The surface this nanobody covered on its target, a WYL domain-containing protein from Arcobacteraceae, had two parts: an N-terminal helix and a loop stretch from later in the chain.

Target sequence: MKDLIIAAIDNKNVVEFTYKNDLRVVEPFVIGVTSTGKIALRAYQVGGNSSDSNTIGWKLFTLDKMNNLRVTIDNFTGVREHYNPNDSALNPIYARV

Starting nanobody: QVQLVESGGGLVQTGGSLRLSCAASGRTSSIGVMGWFRQAPGKEREFVSSIFWSSGTSFYANSVKGRFTISRDNAKNTVYLQMNSLKAEDTAVYYCAAIVGAPYLTLDAEEYDYWGQGTQVTVSS

The predicted pose of the binder on its target:
Amino acid sequence: MKDLIIAAIDNKNVVEFTYKNDLRVVEPFVIGVTSTGKIALRAYQVGGNSSDSNTIGWKLFTLDKMNNLRVTIDNFTGVREHYNPNDSALNPIYARV
Amino acid sequence: QVQLVESGGGLVQTGGSLRLSCAASGRTSSIGVMGWFRQAPGKEREFVSSIFWSSGTSFYANSVKGRFTISRDNAKNTVYLQMNSLKAEDTAVYYCAAIVGAPYLTLDAEEYDYWGQGTQVTVSS
Repeated sequence: MKDLIIAAIDNKNVVEFTYKNDLRVVEPFVIGVTSTGKIALRAYQVGGNSSDSNTIGWKLFTLDKMNNLRVTIDNFTGVREHYNPNDSALNPIYARV
Repeated sequence: QVQLVESGGGLVQTGGSLRLSCAASGRTSSIGVMGWFRQAPGKEREFVSSIFWSSGTSFYANSVKGRFTISRDNAKNTVYLQMNSLKAEDTAVYYCAAIVGAPYLTLDAEEYDYWGQGTQVTVSS
């Protein structure tokens, strides 16, 4: 899973997955390790659903809760307001836009 | 229906090269993704590489990056896997697979609609 997400970040492919029973359609920006040692993806959600109050926007997804990952053929620009390429929640960073 | 036929497997020494081919026939206009999986004895089938059919954008498992190259020839409905710098751990049956309809890449072998029969690759020292 990690390798496919790294490739999607490098190629700027939109990805889909199930997270906590909700379909997520996201632009993947940064993959790295959280302070608790989990691999996580910082992504901009553009579609699907969310358990929080805001479906569209910046989310942090832990890979251990992601299922049915699909890399779509659709590309994104890699430009989003408030993108932080030095995401302090992630150390080390494996890949970033 | 789509039929996939692999060829090009064989015995090769460590450090050597092989080129696998997968020819698609039948209703090939619906193919969105083609790719390669492999299965070593006693192991689960694992993702190797795949390519979006329309764009040619390619993806690789980390274990083969820099050594293997996937390419396509749309006119022949054929995908290739060029395997260089072969290692003993590359020994496996290599399977071609295809997804039809909306193109997406996945590591989940169950999501691939069509499979070839497999071709054996054996790397000896």

Numbering is sequential along each chain and follows no antibody scheme. All structures and binding outcomes here were computed, not measured.

On the helix side, the binder's T57 and F59 (CDR2), N62 (framework) and L107 (CDR3) met target N11, A7, D3 and L4, respectively. CDR2 and CDR3 also shared the target loop from R70 to I73.

## Variant 1: F52E

Relative to the starting baseline, F52E was predicted to strongly disfavor complex formation. The CDR2 phenylalanine had rested against target V71, T72 and I73, and with glutamate no reliable binding pose emerged. A charge was probably a poor match for that largely nonpolar patch.

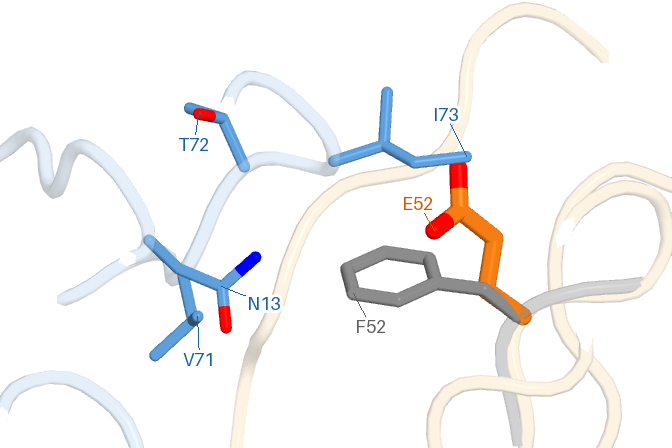
F52E laid onto the earlier pose, with the old side chain gray, the new one orange, and target N13, V71, T72 and I73 blue. Only one of the repeated predictions is pictured each time, with dashes for its possible hydrogen bonds; the text follows the consensus of the predictions, so the two can differ.

## Variant 2: S54T

Honestly, the S54T mutant looked like a step backward in the prediction. S54 in CDR2 had only grazed target I73, yet the threonine version could not be placed with confidence. So marginal a contact did not explain the loss.

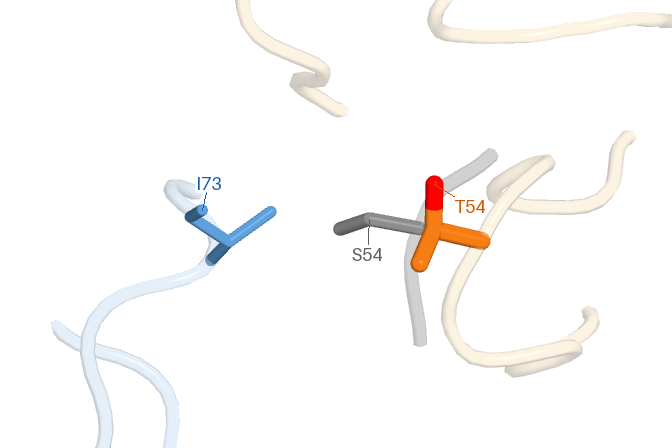
S54T beside target I73.

## Variant 3: F52S

With F52S, the modelled binder appeared to hold the target far less tightly. It had no dependable pose. Serine is uncharged, so simply losing the ring against target V71, T72 and I73 seemed enough to do the damage.

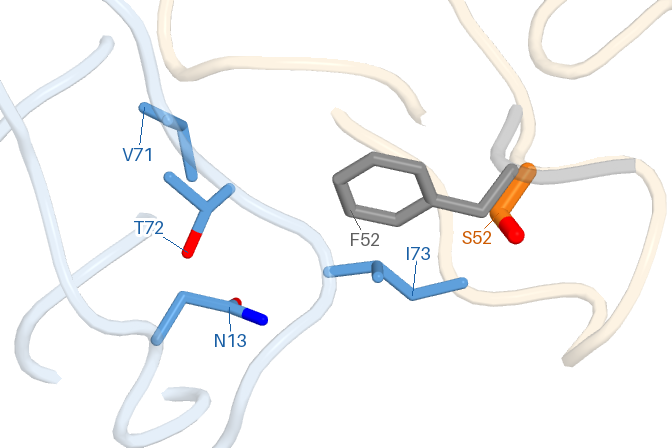
F52S laid onto the earlier pose, with target N13, V71, T72 and I73.

## Variant 4: P103S

The next substitution was P103S, in CDR3, and the predicted outcome was an improvement. Serine kept proline's packing against target I73 and added a backbone-to-backbone hydrogen bond with it. Proline lacks an amide hydrogen and restricts the backbone, so replacing it plausibly let the two main chains pair. Binder L105 also gained packing against target V71, and binder L107 against target M1. This became the baseline.

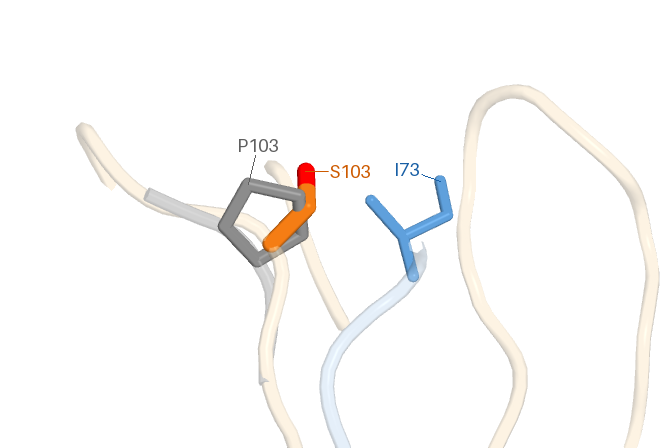
P103S beside target I73.

## Variant 5: E111W

With E111W in place, computed binding was weaker than for the baseline. The CDR3 glutamate had formed a salt bridge with target R70, which tryptophan only brushed. The arginine apparently did better with a polar partner than with a bulky ring.

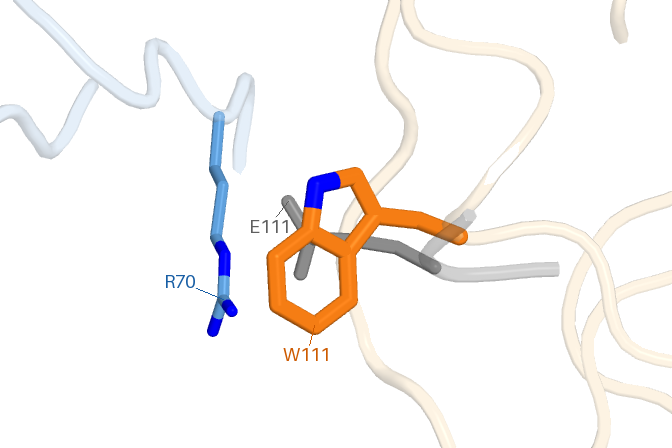
E111W beside target R70.

## Variant 6: S55N + E111Q

The binder with S55N + E111Q was expected to bind more avidly than the baseline. In CDR2, N55 settled against target I73, which serine had hardly reached. Q111 exchanged the salt bridge to target R70 for a hydrogen bond, keeping a polar link without the charge. Neither substitution could be credited alone, and both were carried forward.

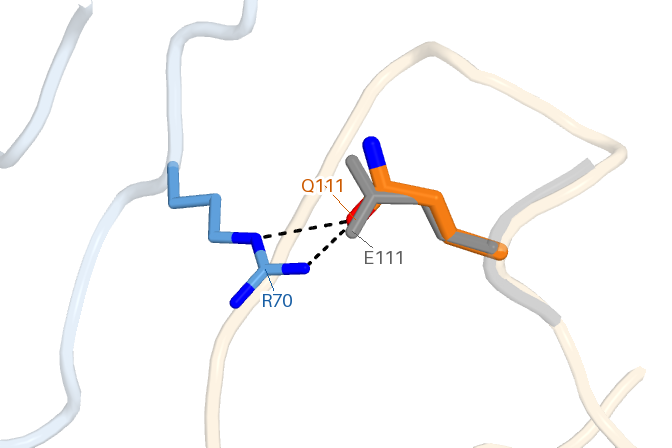
E111Q beside target R70.

## Variant 7: S54V + T57I

Against the new baseline, S54V + T57I seemed to disfavor complex formation in the model. V54 remained at the fringe of target I73, while I57 lost most of threonine's contact with target N11. A hydrocarbon may have suited that polar neighbor less well. Valine could also have contributed, since it is beta-branched like the threonine tried earlier at 54.

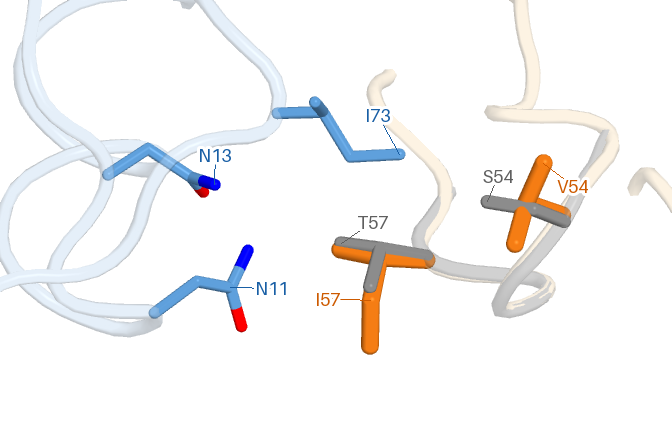
S54V + T57I with target N11, N13 and I73.

## Variant 8: F52Q

Frankly, F52Q looked like a big step backward in predicted binding. No convincing pose was found. Glutamine is neutral and longer than serine, but presumably could not replace the flat, nonpolar face that phenylalanine offered target V71, T72 and I73.

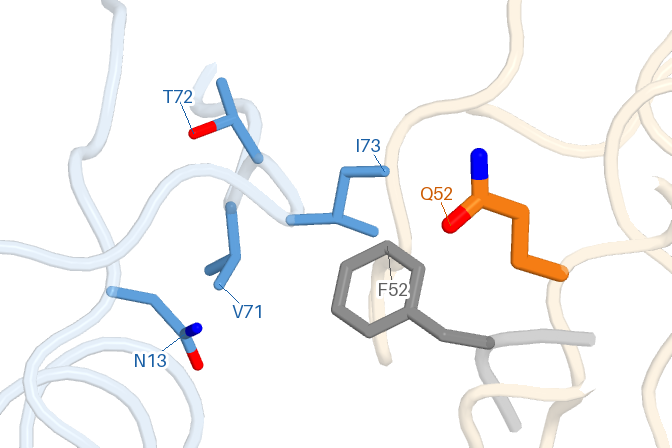
F52Q with target N13, V71, T72 and I73.

## Variant 9: F52W

With F52W, the binder was predicted to bind much less tightly. Even an aromatic replacement left the pose uncertain. That suggested the fit against target V71, T72 and I73 depended on size and shape as well as hydrophobicity, with the indole perhaps too large.

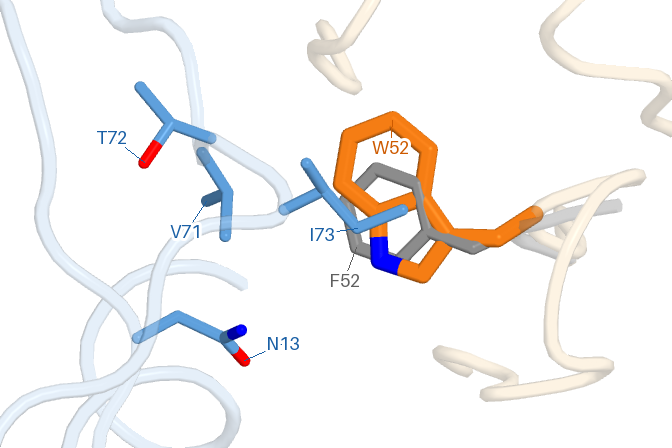
F52W with target N13, V71, T72 and I73.

## Variant 10: S103P + L107T

Two CDR3 substitutions went in together, S103P + L107T, and computed binding declined steeply. There was no trustworthy pose to inspect. Restoring proline probably cost the backbone bond to target I73, and threonine offered less nonpolar surface than leucine to target L4, but their shares of the loss could not be separated.

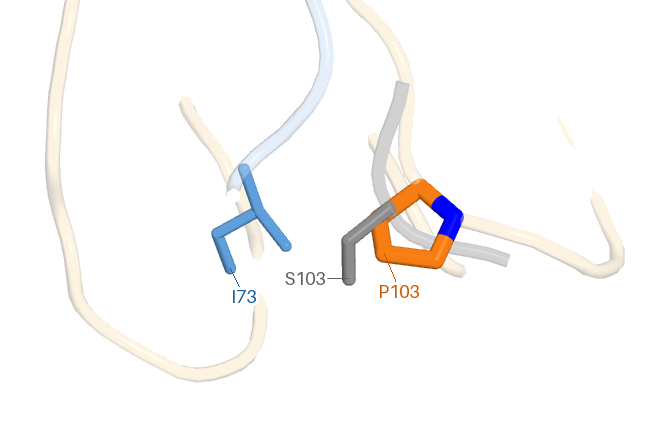
S103P beside target I73.

## Variant 11: N55F

With N55F in place, predicted binding was far weaker than for the baseline. Asparagine had lain against target I73, whereas the phenylalanine variant could not be positioned reliably. A hydrophobic neighbor does not guarantee room for a ring, and this one may have been too bulky.

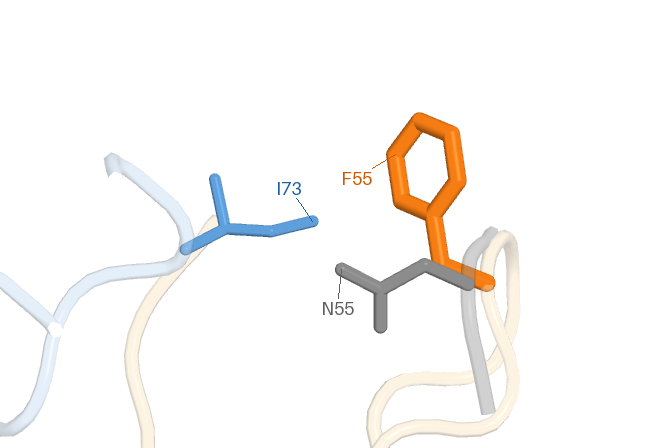
N55F beside target I73.

## Variant 12: L105Y + Q111E

The binder with L105Y + Q111E was expected to bind less avidly than the baseline. In CDR3, Y105 retained leucine's packing against target L4 and V71 and its backbone bond to V71, while E111 restored the salt bridge to target R70. Binder Y104 even gained contact with target T72.

The losses lay elsewhere: binder T57 came off target N11, binder F59 came off target V71, and binder N62 lost its backbone hydrogen bond to target D3. The larger tyrosine may have shifted the whole nanobody, though the pair did not isolate it.

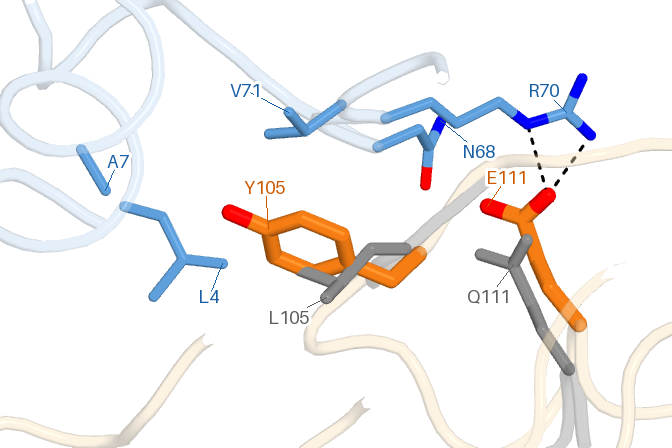
L105Y + Q111E with target L4, A7, N68, R70 and V71.

## Variant 13: L105G

Relative to the baseline, L105G was predicted to heavily disfavor complex formation. Leucine had bridged target L4 on the helix and V71 on the loop, and glycine gave no credible pose. Removing the side chain likely left a gap and loosened the backbone that had bonded to V71.

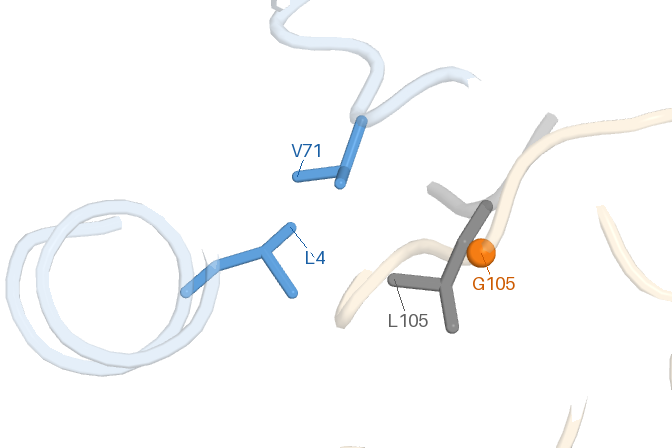
L105G with target L4 and V71.

## Variant 14: N55Q + F59W

The N55Q + F59W mutant looked like a major setback in the model. Binder N55 had contacted target I73, and binder F59 had nestled among target L4, A7 and V71. With both side chains enlarged, the pose was unresolved. Crowding was a reasonable guess, but at either position or both.

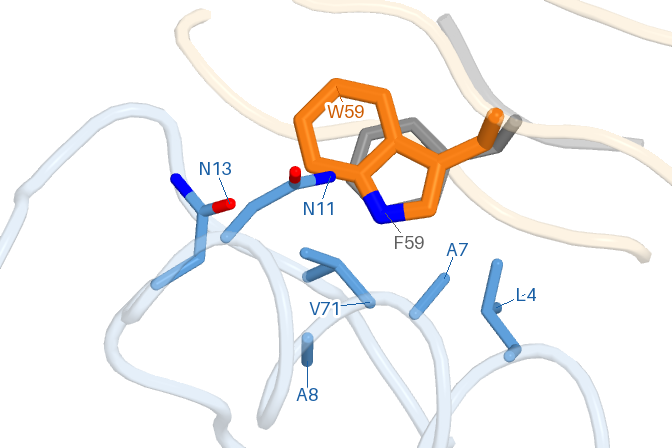
F59W with target L4, A7, A8, N11, N13 and V71.

## Variant 15: L105I

With L105I, the modelled binder appeared to grip the target far more tightly. Isoleucine kept the contact with target L4 and the backbone bond to target V71, although it no longer packed against V71. Binder Q111 meanwhile gained a hydrogen bond to target N68. Beta-branching favors an extended backbone and may have seated CDR3 better, but the contacts only partly explained so large a gain. This became the baseline.

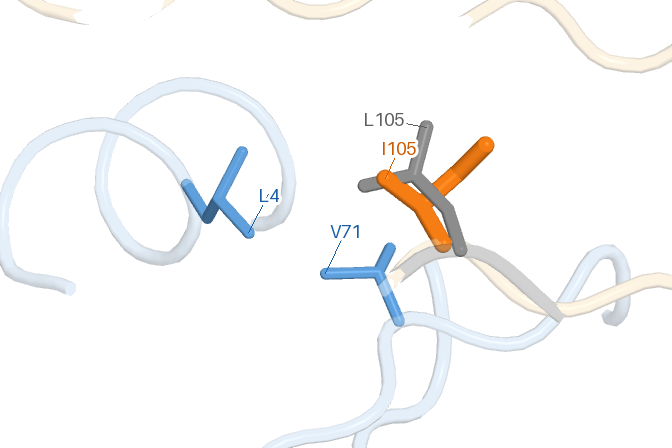
L105I with target L4 and V71.

## Variant 16: I105Q

The same position then received I105Q, and the predicted outcome was a sharp decline. Glutamine preserved the backbone bond to target V71 and packed against that residue, but gave up target L4. The bond from binder Q111 to target N68 disappeared too. Holding V71 was apparently not enough without a nonpolar side chain against the helix.

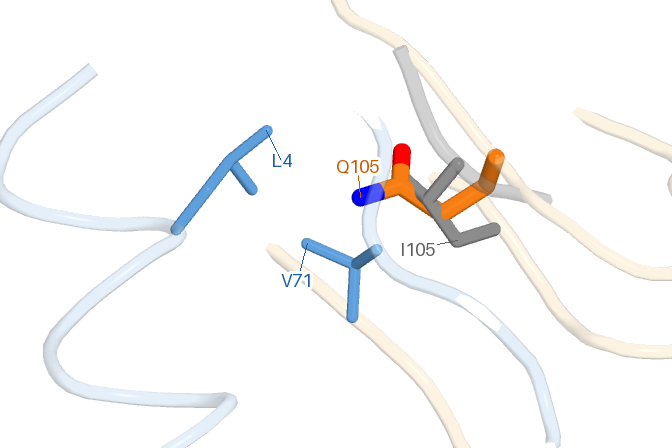
I105Q with target L4 and V71.

## The resulting design

The best design overall was variant 15, carrying S55N + P103S + L105I + E111Q. It was predicted to bind far better than the starting nanobody, and its interface was modelled with confidence.

Final sequence: QVQLVESGGGLVQTGGSLRLSCAASGRTSSIGVMGWFRQAPGKEREFVSSIFWSNGTSFYANSVKGRFTISRDNAKNTVYLQMNSLKAEDTAVYYCAAIVGASYITLDAEQYDYWGQGTQVTVSS

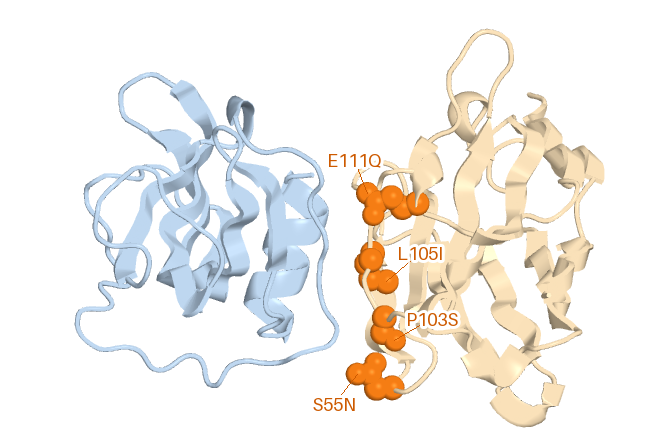
The whole final complex, with the target pale blue, the binder pale orange and the side chains that differ from the start as orange spheres.

## What this target wanted

The predictions favored a CDR3 whose backbone paired with the target loop, binder 103 with target I73 and binder 105 with target V71. Serine served better than proline at 103. Position 105 did best with an aliphatic side chain reaching target L4, especially isoleucine. Binder F47, F59 and L107 also gathered around L4, though none was tested alone.

In CDR2, the predictions favored phenylalanine at 52 over every replacement tried. The best design also had a compact asparagine at 55 against target I73 and, in CDR3, a polar glutamine at 111 bonded to target N68 and R70, two choices supported as a pair.

The modelled outcomes argued against glycine or glutamine at binder position 105, threonine at 54, and added aromatic bulk at 52, 55 or 111. Larger rings at 59 and 105, valine at 54, isoleucine at 57 and threonine at 107 were also suspect, but appeared only in double substitutions.